# Reading an antibody interface with the hemin binding protein Hbp

The target is the hemin binding protein Hbp from Legionellaceae: MSLKTKLISFAAAMALTGSAFADESVCPKLSDIQAVGITMASQLAYNYYIGYAVNNYNTSSSWGFAIGPVEAESEEDTIDITNDILADLTSPGIPESGKDDDDLVCIYETGDPNLFAVAIKGYEEMSPMKFKRYIHK

The starting binder is an antibody Fv with a heavy and a light chain: VH: EVQLVESGGGLVQPGGSLRLSCAASGFTIKNIWMNWVRQAPGKGLEWVGQIRTKRSGGTTHYAESVKGRFTISRDDSKNSLYLQMNSLKTEDTAVYYCARLFLEIFPSRYWGQGTTVTVSS VL: DIVMTQTPLSLSVTPGQPASISCKSSQSPQDGNEPFWINWVLQKPGQSPQRLIYENPGELSGVPDRFSGSGSGTDFTLKISRVEAEDVGVYYCMQTSPHNTFGQGTKLEIK

Co-folded model of the target and the binder:
Amino acid sequence: MSLKTKLISFAAAMALTGSAFADESVCPKLSDIQAVGITMASQLAYNYYIGYAVNNYNTSSSWGFAIGPVEAESEEDTIDITNDILADLTSPGIPESGKDDDDLVCIYETGDPNLFAVAIKGYEEMSPMKFKRYIHK
Amino acid sequence: EVQLVESGGGLVQPGGSLRLSCAASGFTIKNIWMNWVRQAPGKGLEWVGQIRTKRSGGTTHYAESVKGRFTISRDDSKNSLYLQMNSLKTEDTAVYYCARLFLEIFPSRYWGQGTTVTVSS
Amino acid sequence: DIVMTQTPLSLSVTPGQPASISCKSSQSPQDGNEPFWINWVLQKPGQSPQRLIYENPGELSGVPDRFSGSGSGTDFTLKISRVEAEDVGVYYCMQTSPHNTFGQGTKLEIK
């Protein structure tokens, strides 16, 4: 399995006009993510999980939002742990720039360089492989 | 900057007790399983034990060589980890490290500098 | 109870030449369908151990391109395509799940 380091400039292109676009290129508001919470979990490896949710977050598109990796003993444990983390987040999402692919990714600072909080536009499920693709610096 | 600082090492006689501390900064240990690892003089690394998060039940796990004698605890409000060592033996002589052993995508200081424990008469 | 067995225990390499370190786990791979997480730890002379490498499954991150990892099942390998002076030290493989166990270490030296 490979992880690639890419920068995404998608958000800059979507902010270029004065027309009343839905903000498809901007990141979901942290408060909207916190209101939905983490509802699902997926296993990365034995005792390593991500917590995630899929929602529009008051945007025109579907987003997968995920927090991880976390050490946990179950999916239920993961959901509780990642909701605890989500509640403490304070920083708005920052779009990634410069990418090979079409995904818009938003990074939410966690205060821990090995704990990631990301939103990926247009995805219905947050898989371990998808998550790993987007947690590289 | 991520940092782990161990303290409390020293010289102790066999059968004695010692308590080690580890202070973490640059990350919050509340949601992280934390570990103790030791290295005897001239030897390799040996995992000592692990304490899981309070949300995961706060369970502890130990190497057979220390089970029943060592107790790991945590204080998440102080972002700190502790190792209580009782009934110490000469083979417990080592440098003791606290560590986050979770797979690391970026090289950082998830190991402390260590604190030396010497058990001798 | 998992034993991690490293070979060789000592390796002396001419600068610029490749090196290969093997690590074998005594337990069959994976609990369920999830792969094992294997880490490599480097302890340079006179220093505390440092996390070096994430391995299996995935690409190595945060290390020079000359380092690569591979493996499946119970057999894992760390390769250095061109050894440099800064690479000297003791390399430990480690399994963090389901048990935290280190290999014996492989001492890498420059000839």
């Amino acid at each position: 399995m490979s992880l690639k380091t890419k920068l995404i400039s998608f958000a800059a292109a979507m902010a270029l006009t004065g027309s009343a676009f839905a903000d498809e290129s901007v990141c979901p508001k942290l408060s909207d993510i916190q209101a939905v919470g983490i509802t699902m979990a997926s296993q990365l490896a034995y005792n390593y999980y991500i917590g995630y949710a899929v929602n529009n977050y008051n945007t025109s598109s579907s987003w997968g939002f995920a927090i991880g990796p976390v050490e946990a003993e179950s999916e239920e444990d993961t959901i509780d742990i990642t909701n605890d983390i989500l509640a403490d987040l304070t920083s708005p999402g920052i779009p990634e720039s410069g990418k090979d692919d079409d995904d818009l990714v938003c990074i939410y600072e966690t205060g821990d360089p090995n704990l990631f909080a990301v939103a990926i536009k247009g995805y219905e499920e947050m898989s371990p492989m998808k998550f790993k693709r987007y947690i590289h610096k | 900057e991520v940092q782990l600082v161990e303290s409390g090492g020293g010289l102790v006689q066999p059968g004695g007790s010692l308590r080690l501390s580890c202070a973490a900064s640059g990350f919050t240990i509340k949601n992280i399983w934390m570990n103790w690892v030791r290295q005897a003089p001239g030897k390799g690394l040996e995992w000592v034990g692990q304490i899981r998060t309070k949300r995961s039940g706060g369970t502890t796990h130990y190497a057979e060589s220390v089970k029943g004698r060592f107790t790991i605890s945590r204080d998440d409000s102080k972002n700190s980890l502790y190792l209580q060592m009782n009934s110490l033996k000469t083979e417990d002589t080592a440098v003791y490290y606290c560590a986050r052993l979770f797979l690391e995508i970026f090289p950082s200081r998830y190991w402390g500098q260590g604190t030396t424990v010497t058990v001798s008469s | 109870d998992i034993v991690m067995t490293q070979t060789p225990l000592s390796l002396s390499v001419t600068p610029g030449q490749p090196a290969s370190i093997s690590c074998k786990s005594s337990q069959s791979p994976q609990d369920g369908n999830e792969p094992f997480w294997i880490n490599w730890v480097l302890q340079k002379p006179g220093q505390s151990p440092q996390r070096l490498i994430y391995e299996n499954p995935g690409e190595l991150s945060g290390v020079p391109d000359r380092f690569s990892g591979s493996g499946s099942g119970t057999d894992f390998t760390l390769k250095i395509s061109r050894v440099e002076a800064e690479d000297v030290g003791v390399y430990y493989c480690m399994q963090t799940s389901p048990h935290n166990t280190f290999g014996q270490g492989t001492k890498l030296e420059i000839k």

The site is largely acidic. A target helix presents Asp77, Asp80 and Asp84 alongside the hydrophobic Ile81 and Ile85. Loops supply Glu71, Glu73, Asp112 and Asn114, while Tyr46, Tyr48 and Pro69 offer rings to pack against. The heavy chain makes most of the starting contacts.

Residues are numbered sequentially along each chain, not by an antibody scheme. Each variant is built from and compared with the template, meaning the best design so far. All structures and binding outcomes here are computed, not measured.

## 1. Heavy F27G/F102Y

Set against the template, the heavy F27G/F102Y variant is predicted to bind far worse. In the template, heavy Phe27 rests against target Asp112, and heavy Phe102 in CDR-H3 lies on target Tyr48, Pro69 and Glu71. The variant cannot be placed reliably, so its contacts are unknown. Glycine may loosen CDR-H1, or the added hydroxyl may fit poorly, but the pair does not separate these possibilities.

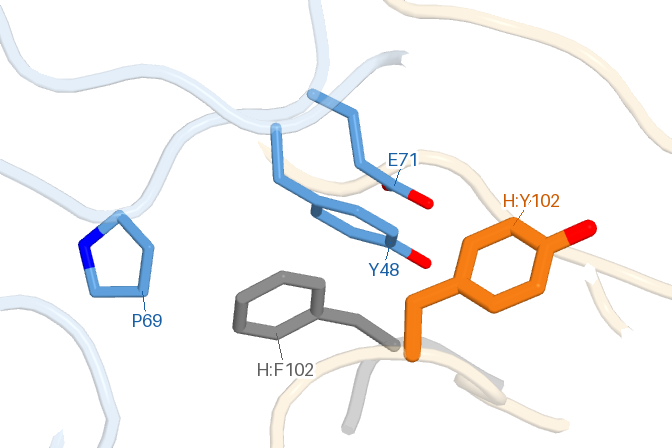
Heavy F102Y, with the variant laid onto the template's pose, shows the old side chain in gray, the new in orange, and target Tyr48, Pro69 and Glu71 in blue. The close-ups each come from a single predicted structure, whose polar contacts are dashed; some don't hold up in repeat predictions, and the text doesn't count them.

## 2. Heavy W33N/light G58I

Next to the template, heavy W33N/light G58I is expected to bind worse. Heavy Trp33 in CDR-H1 spans target Asn47, Glu71, Ala72 and Glu73, whereas asparagine packs and hydrogen-bonds only with Glu71. In CDR-L2, light Ile58 just grazes target Leu44 and Lys132, where glycine had no lasting contact. Losing the broad indole surface is the likelier cause.

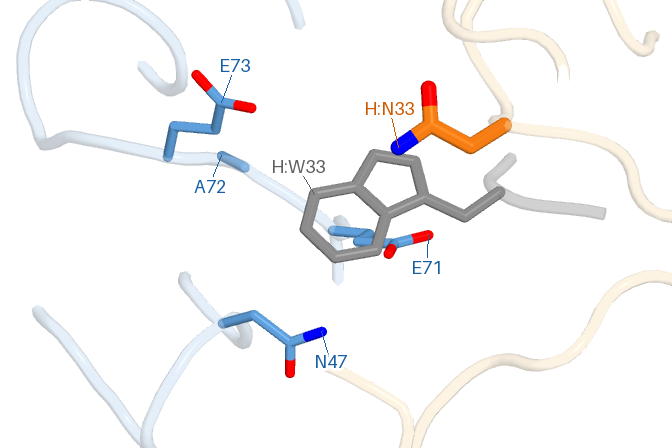
Heavy W33N is shown with target Asn47, Glu71, Ala72 and Glu73.

## 3. Heavy T59K/R100K

The heavy T59K/R100K variant is modelled as binding less tightly than the template. Heavy Thr59 in CDR-H2 only brushes target Glu73, but heavy Arg100 in CDR-H3 forms a salt bridge with target Asp112. No dependable pose emerges for the variant. Lysine keeps arginine's charge but may not reproduce its reach and hydrogen-bond geometry, although the change at heavy position 59 could also contribute.

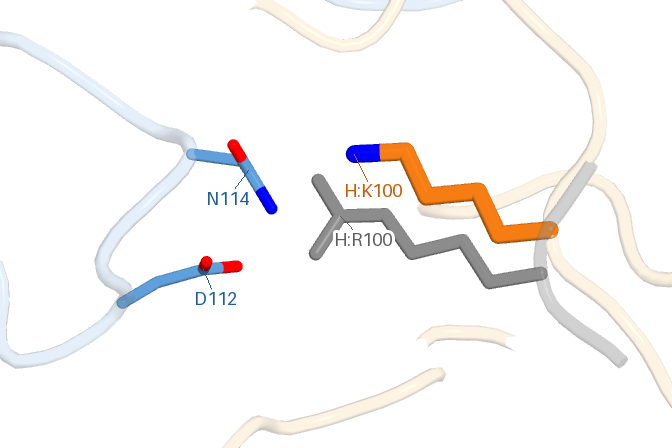
Heavy R100K is shown with target Asp112 and Asn114.

## 4. Light S97H

Light S97H does essentially nothing to predicted binding. Light Ser97 in CDR-L3 already sits against target Tyr46, and histidine keeps that contact while adding a hydrogen bond. Such a bond may gain little if it merely replaces one to water. The template keeps its serine.

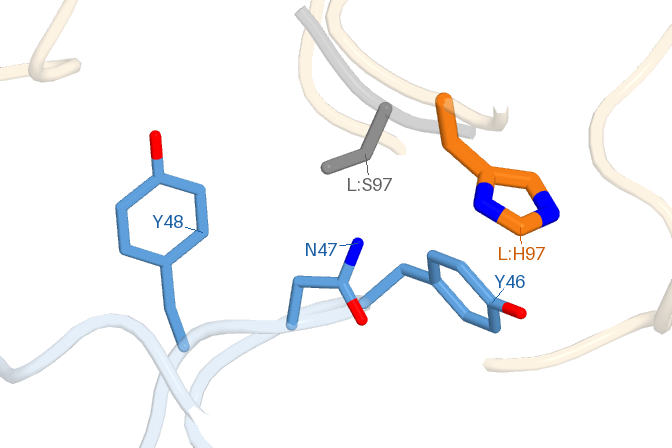
Light S97H is shown with target Tyr46, Asn47 and Tyr48.

## 5. Heavy W33K/S56K

Once heavy W33K/S56K is introduced, the computed interaction weakens. The tryptophan covering target Asn47 and Glu71 through Glu73 is removed again, along with a CDR-H2 serine that skims target Ala72, Glu73, Asp77 and Ile81. Where the lysines lie is uncertain. Positive charge looks attractive beside so many acids, but it apparently cannot stand in for a well-fitted ring.

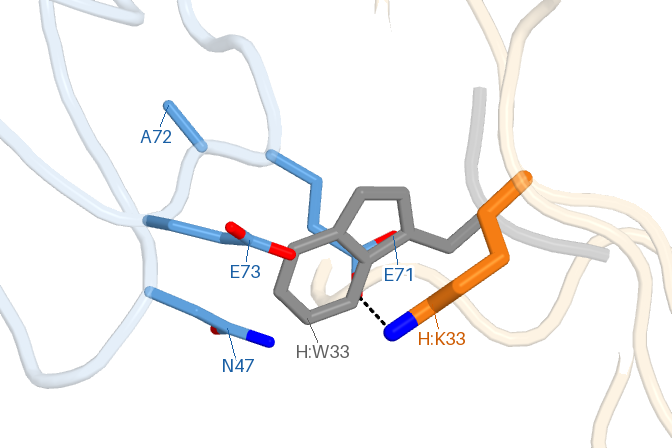
Heavy W33K is shown with target Asn47, Glu71, Ala72 and Glu73.

## 6. Heavy I105L

Compared with the template, heavy I105L is judged equivalent in predicted binding. This CDR-H3 residue trades packing against target Ile135 for a backbone hydrogen bond to target Asn114, and heavy Arg55 adds packing against target Asp84. The exchange seems to balance out, and the starting design remains the template.

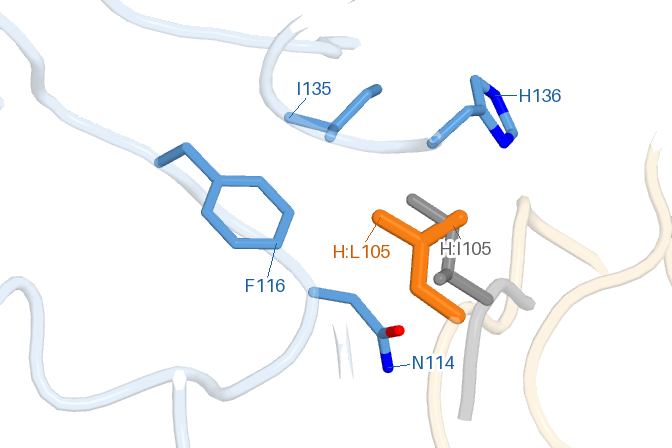
Heavy I105L is shown with target Asn114, Phe116, Ile135 and His136.

## 7. Heavy N31Y

Next to the template, heavy N31Y is predicted to bind far better. Heavy Asn31 in CDR-H1 touches target Ile81 and Ile85. Tyrosine lies against Asp84 and Ile85 and reaches along the same helix to hydrogen-bond with Asp88. Its ring plausibly covers the helix while placing the hydroxyl at an acid that asparagine does not reach.

Elsewhere, heavy Arg55 gains packing against target Asp84, and heavy Phe106 gains a backbone hydrogen bond to target Asn114. The salt bridge from heavy Lys30 to target Asp84 disappears, as does the backbone bond between heavy Trp33 and target Glu71. This variant becomes the template.

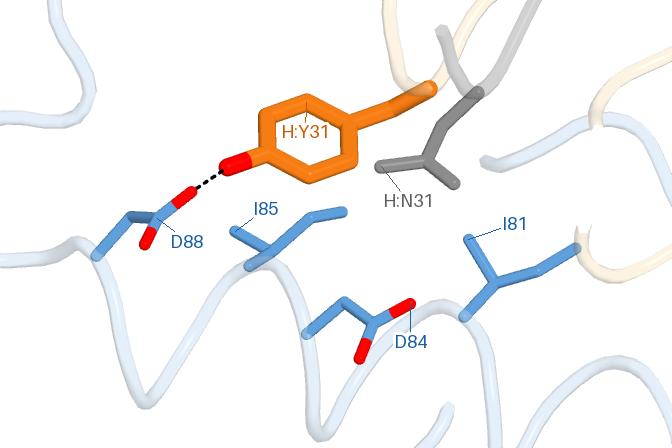
Heavy N31Y is shown with target Ile81, Asp84, Ile85 and Asp88.

## 8. Light E34F/W37M

Light E34F/W37M is expected to bind about as tightly as the template. In CDR-L1, light Glu34 contacts target Gln43, and phenylalanine extends that contact through Tyr46. Light Met37 meets target Ala45 as tryptophan did. However, heavy Tyr110 loses its hydrogen bond to target Asn114, and light Ser97 leaves target Tyr46. Gains and losses may cancel, and neither change is kept.

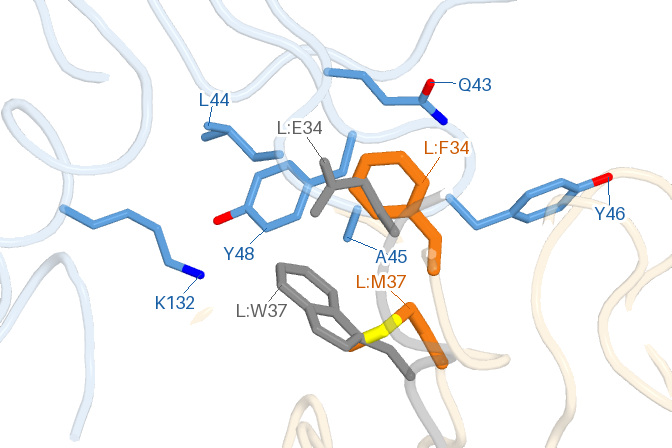
Light E34F/W37M is shown with target Gln43 through Tyr46, Tyr48 and Lys132.

## 9. Light S61H

The computed effect of light S61H on binding is essentially nil. Light Ser61 in CDR-L2 hydrogen-bonds to target His136, while histidine finds no consistent partner. That bond therefore seems to contribute little, and the template stands.

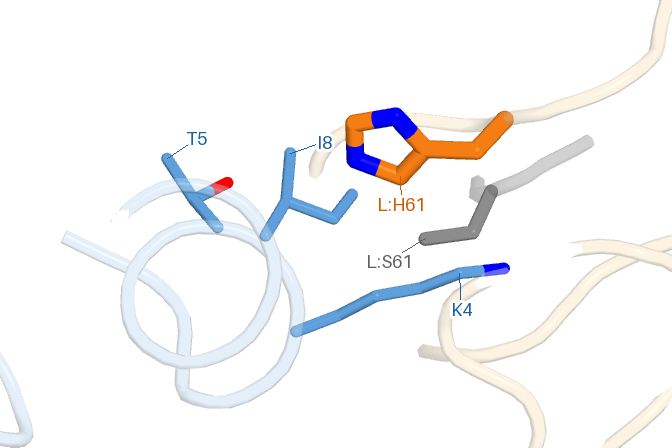
Light S61H is shown with target Lys4, Thr5 and Ile8, with the old binder laid onto the new pose.

## 10. Heavy R52H/S56K

With heavy R52H/S56K in place, the predicted interaction weakens. In CDR-H2, heavy Arg52 packs and forms a salt bridge with target Glu73, which histidine scarcely reaches. Heavy Lys56 leans on target Asp77 but lacks serine's hydrogen bond to it. Heavy Arg55 also loses target Ile81, although light Glu34 gains a salt bridge to target Lys132. A shorter, mostly neutral histidine is a plausible cause, but the lysine may share the blame.

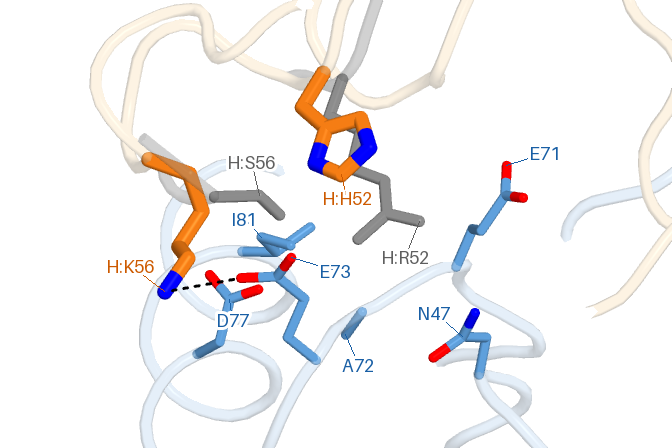
Heavy R52H/S56K is shown with target residues including Glu71, Glu73, Asp77 and Ile81.

## 11. Heavy I32V/S56I

Weighed against the template, heavy I32V/S56I comes out equivalent in modelled binding. Heavy position 32 in CDR-H1 swaps a faint contact with target Asp112 for one with Glu71. Heavy Ile56 replaces the hydrogen bond to target Asp77 with packing against Glu73 and Asp77. Heavy Trp33 regains its backbone bond to target Glu71, and heavy Ile105 shifts from target Ile135 to Asn114. The serine's bond appears replaceable, but neither change is carried forward.

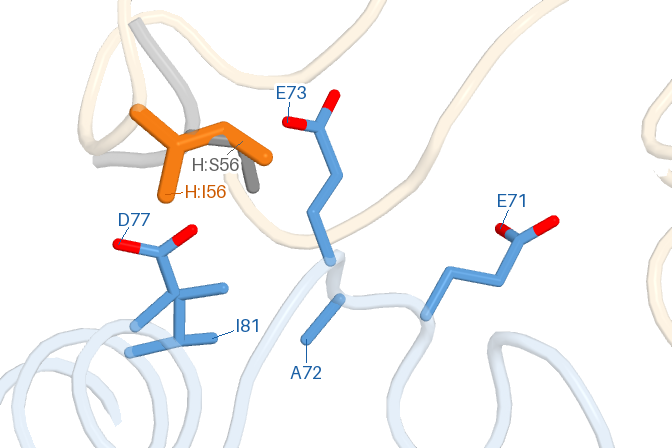
Heavy S56I is shown with target Glu71, Ala72, Glu73, Asp77 and Ile81.

## 12. Heavy F102P/L103T

Beside the template, heavy F102P/L103T is predicted to bind worse. Heavy Phe102 covers target Tyr48, Pro69, Val70 and Glu71, and proline holds none of them. Heavy Thr103 meets target Tyr48, where leucine only grazed Asn114 and His136.

Heavy Trp33 recovers its backbone bond, but heavy Ser56 loses its bond to target Asp77 and heavy Ile105 leaves target Phe116 and Ile135. Proline probably costs both aromatic packing and the shape of CDR-H3, though it is not tested alone.

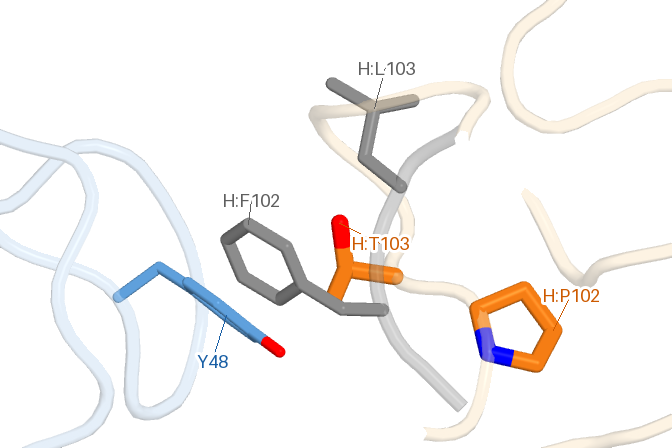
Heavy F102P/L103T is shown with target Tyr48, with the old binder laid onto the new pose.

## 13. Heavy R55Y/F106D

Heavy R55Y/F106D is computed to bind more tightly than the template. In CDR-H2, heavy Tyr55 keeps arginine's packing against target Asp80, Ile81 and Asp84, and replaces the Asp84 salt bridge with a hydrogen bond. In CDR-H3, heavy Asp106 gives up phenylalanine's backbone bond to target Asn114 and makes no stable contact.

Other contacts rearrange. Heavy Leu103 gains target Asn114, heavy Glu104 gains target Pro69, and heavy Trp33 regains its backbone bond. Heavy Phe102 releases target Pro69 and Val70, and heavy Ser56 loses its bond to target Asp77. Another tyrosine may suit this partly hydrophobic helix, but the CDR-H3 shift could matter as much. Both changes enter the template.

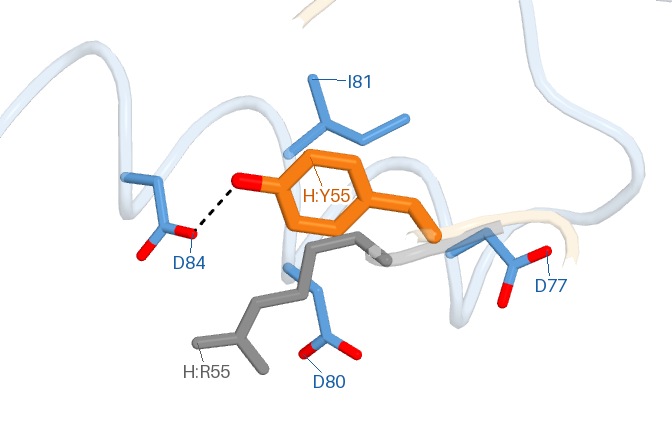
Heavy R55Y is shown with target Asp77, Asp80, Ile81 and Asp84.

## 14. Heavy E104V/light E34G

Heavy E104V/light E34G leaves predicted binding essentially unchanged. Heavy Glu104 hydrogen-bonds to target Tyr48 and His136, packs against Tyr48 and Pro69, and makes a backbone bond to Asn114. Valine only brushes Asn114. Light Gly34 skims target Ala45 and Tyr46, where glutamate had no steady partner.

Heavy Leu103 moves from target Asn114 to Tyr48 and Pro69, heavy Arg100 picks up target Asn114, and heavy Val2 leaves target Pro113. Neighbours filling the vacated surface may explain why the losses cost so little. The template is retained.

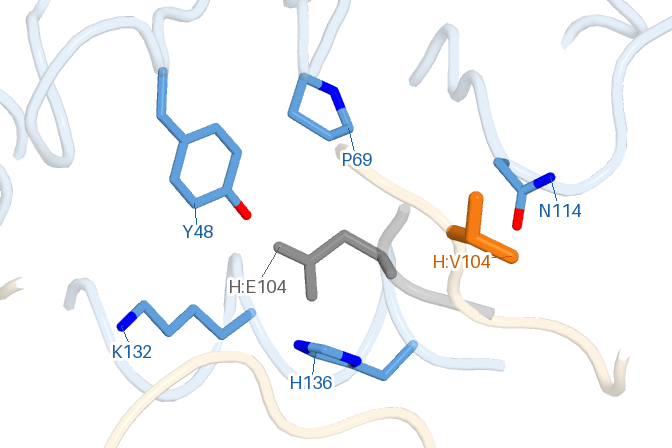
Heavy E104V is shown with target Tyr48, Pro69, Asn114, Lys132 and His136.

## The final design and what Hbp wants

The best design carries heavy N31Y/R55Y/F106D and is predicted to bind far better than the start, with a confidently modelled interface: VH: EVQLVESGGGLVQPGGSLRLSCAASGFTIKYIWMNWVRQAPGKGLEWVGQIRTKYSGGTTHYAESVKGRFTISRDDSKNSLYLQMNSLKTEDTAVYYCARLFLEIDPSRYWGQGTTVTVSS VL: DIVMTQTPLSLSVTPGQPASISCKSSQSPQDGNEPFWINWVLQKPGQSPQRLIYENPGELSGVPDRFSGSGSGTDFTLKISRVEAEDVGVYYCMQTSPHNTFGQGTKLEIK

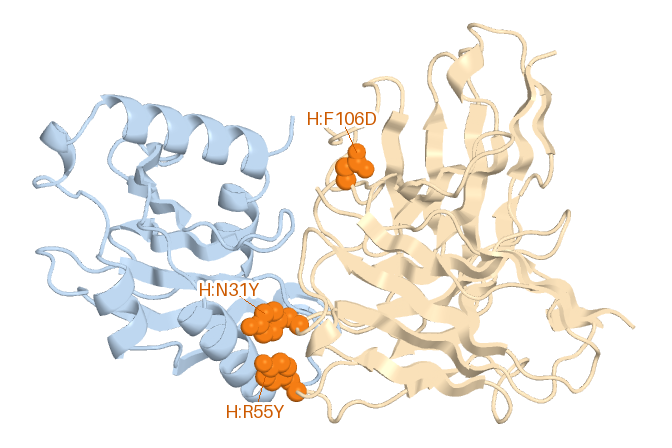
The whole final complex shows the target in pale blue, the binder in pale orange, and side chains that differ from the start as orange spheres.

The predictions favor aromatic side chains that can also hydrogen-bond along the target helix from Asp80 to Asp88. Tyrosine at heavy 31 is the clearest case because it is tested alone. Tyrosine at heavy 55 is supported only together with aspartate at heavy 106.

They also favor keeping heavy Trp33 over target Glu71 through Glu73, heavy Phe102 against target Tyr48 and Glu71, and heavy Arg52 and Arg100 paired with target Glu73 and Asp112, respectively. Every variant replacing one of these fares worse, although each carries a second change.

Light positions 34, 37, 61 and 97 and heavy positions 32, 104 and 105 tolerate the changes tried without a predicted gain. The predictions argue against shrinking the central aromatics or adding lysine simply because the site is acidic. On this surface, fit appears to count for more than added positive charge.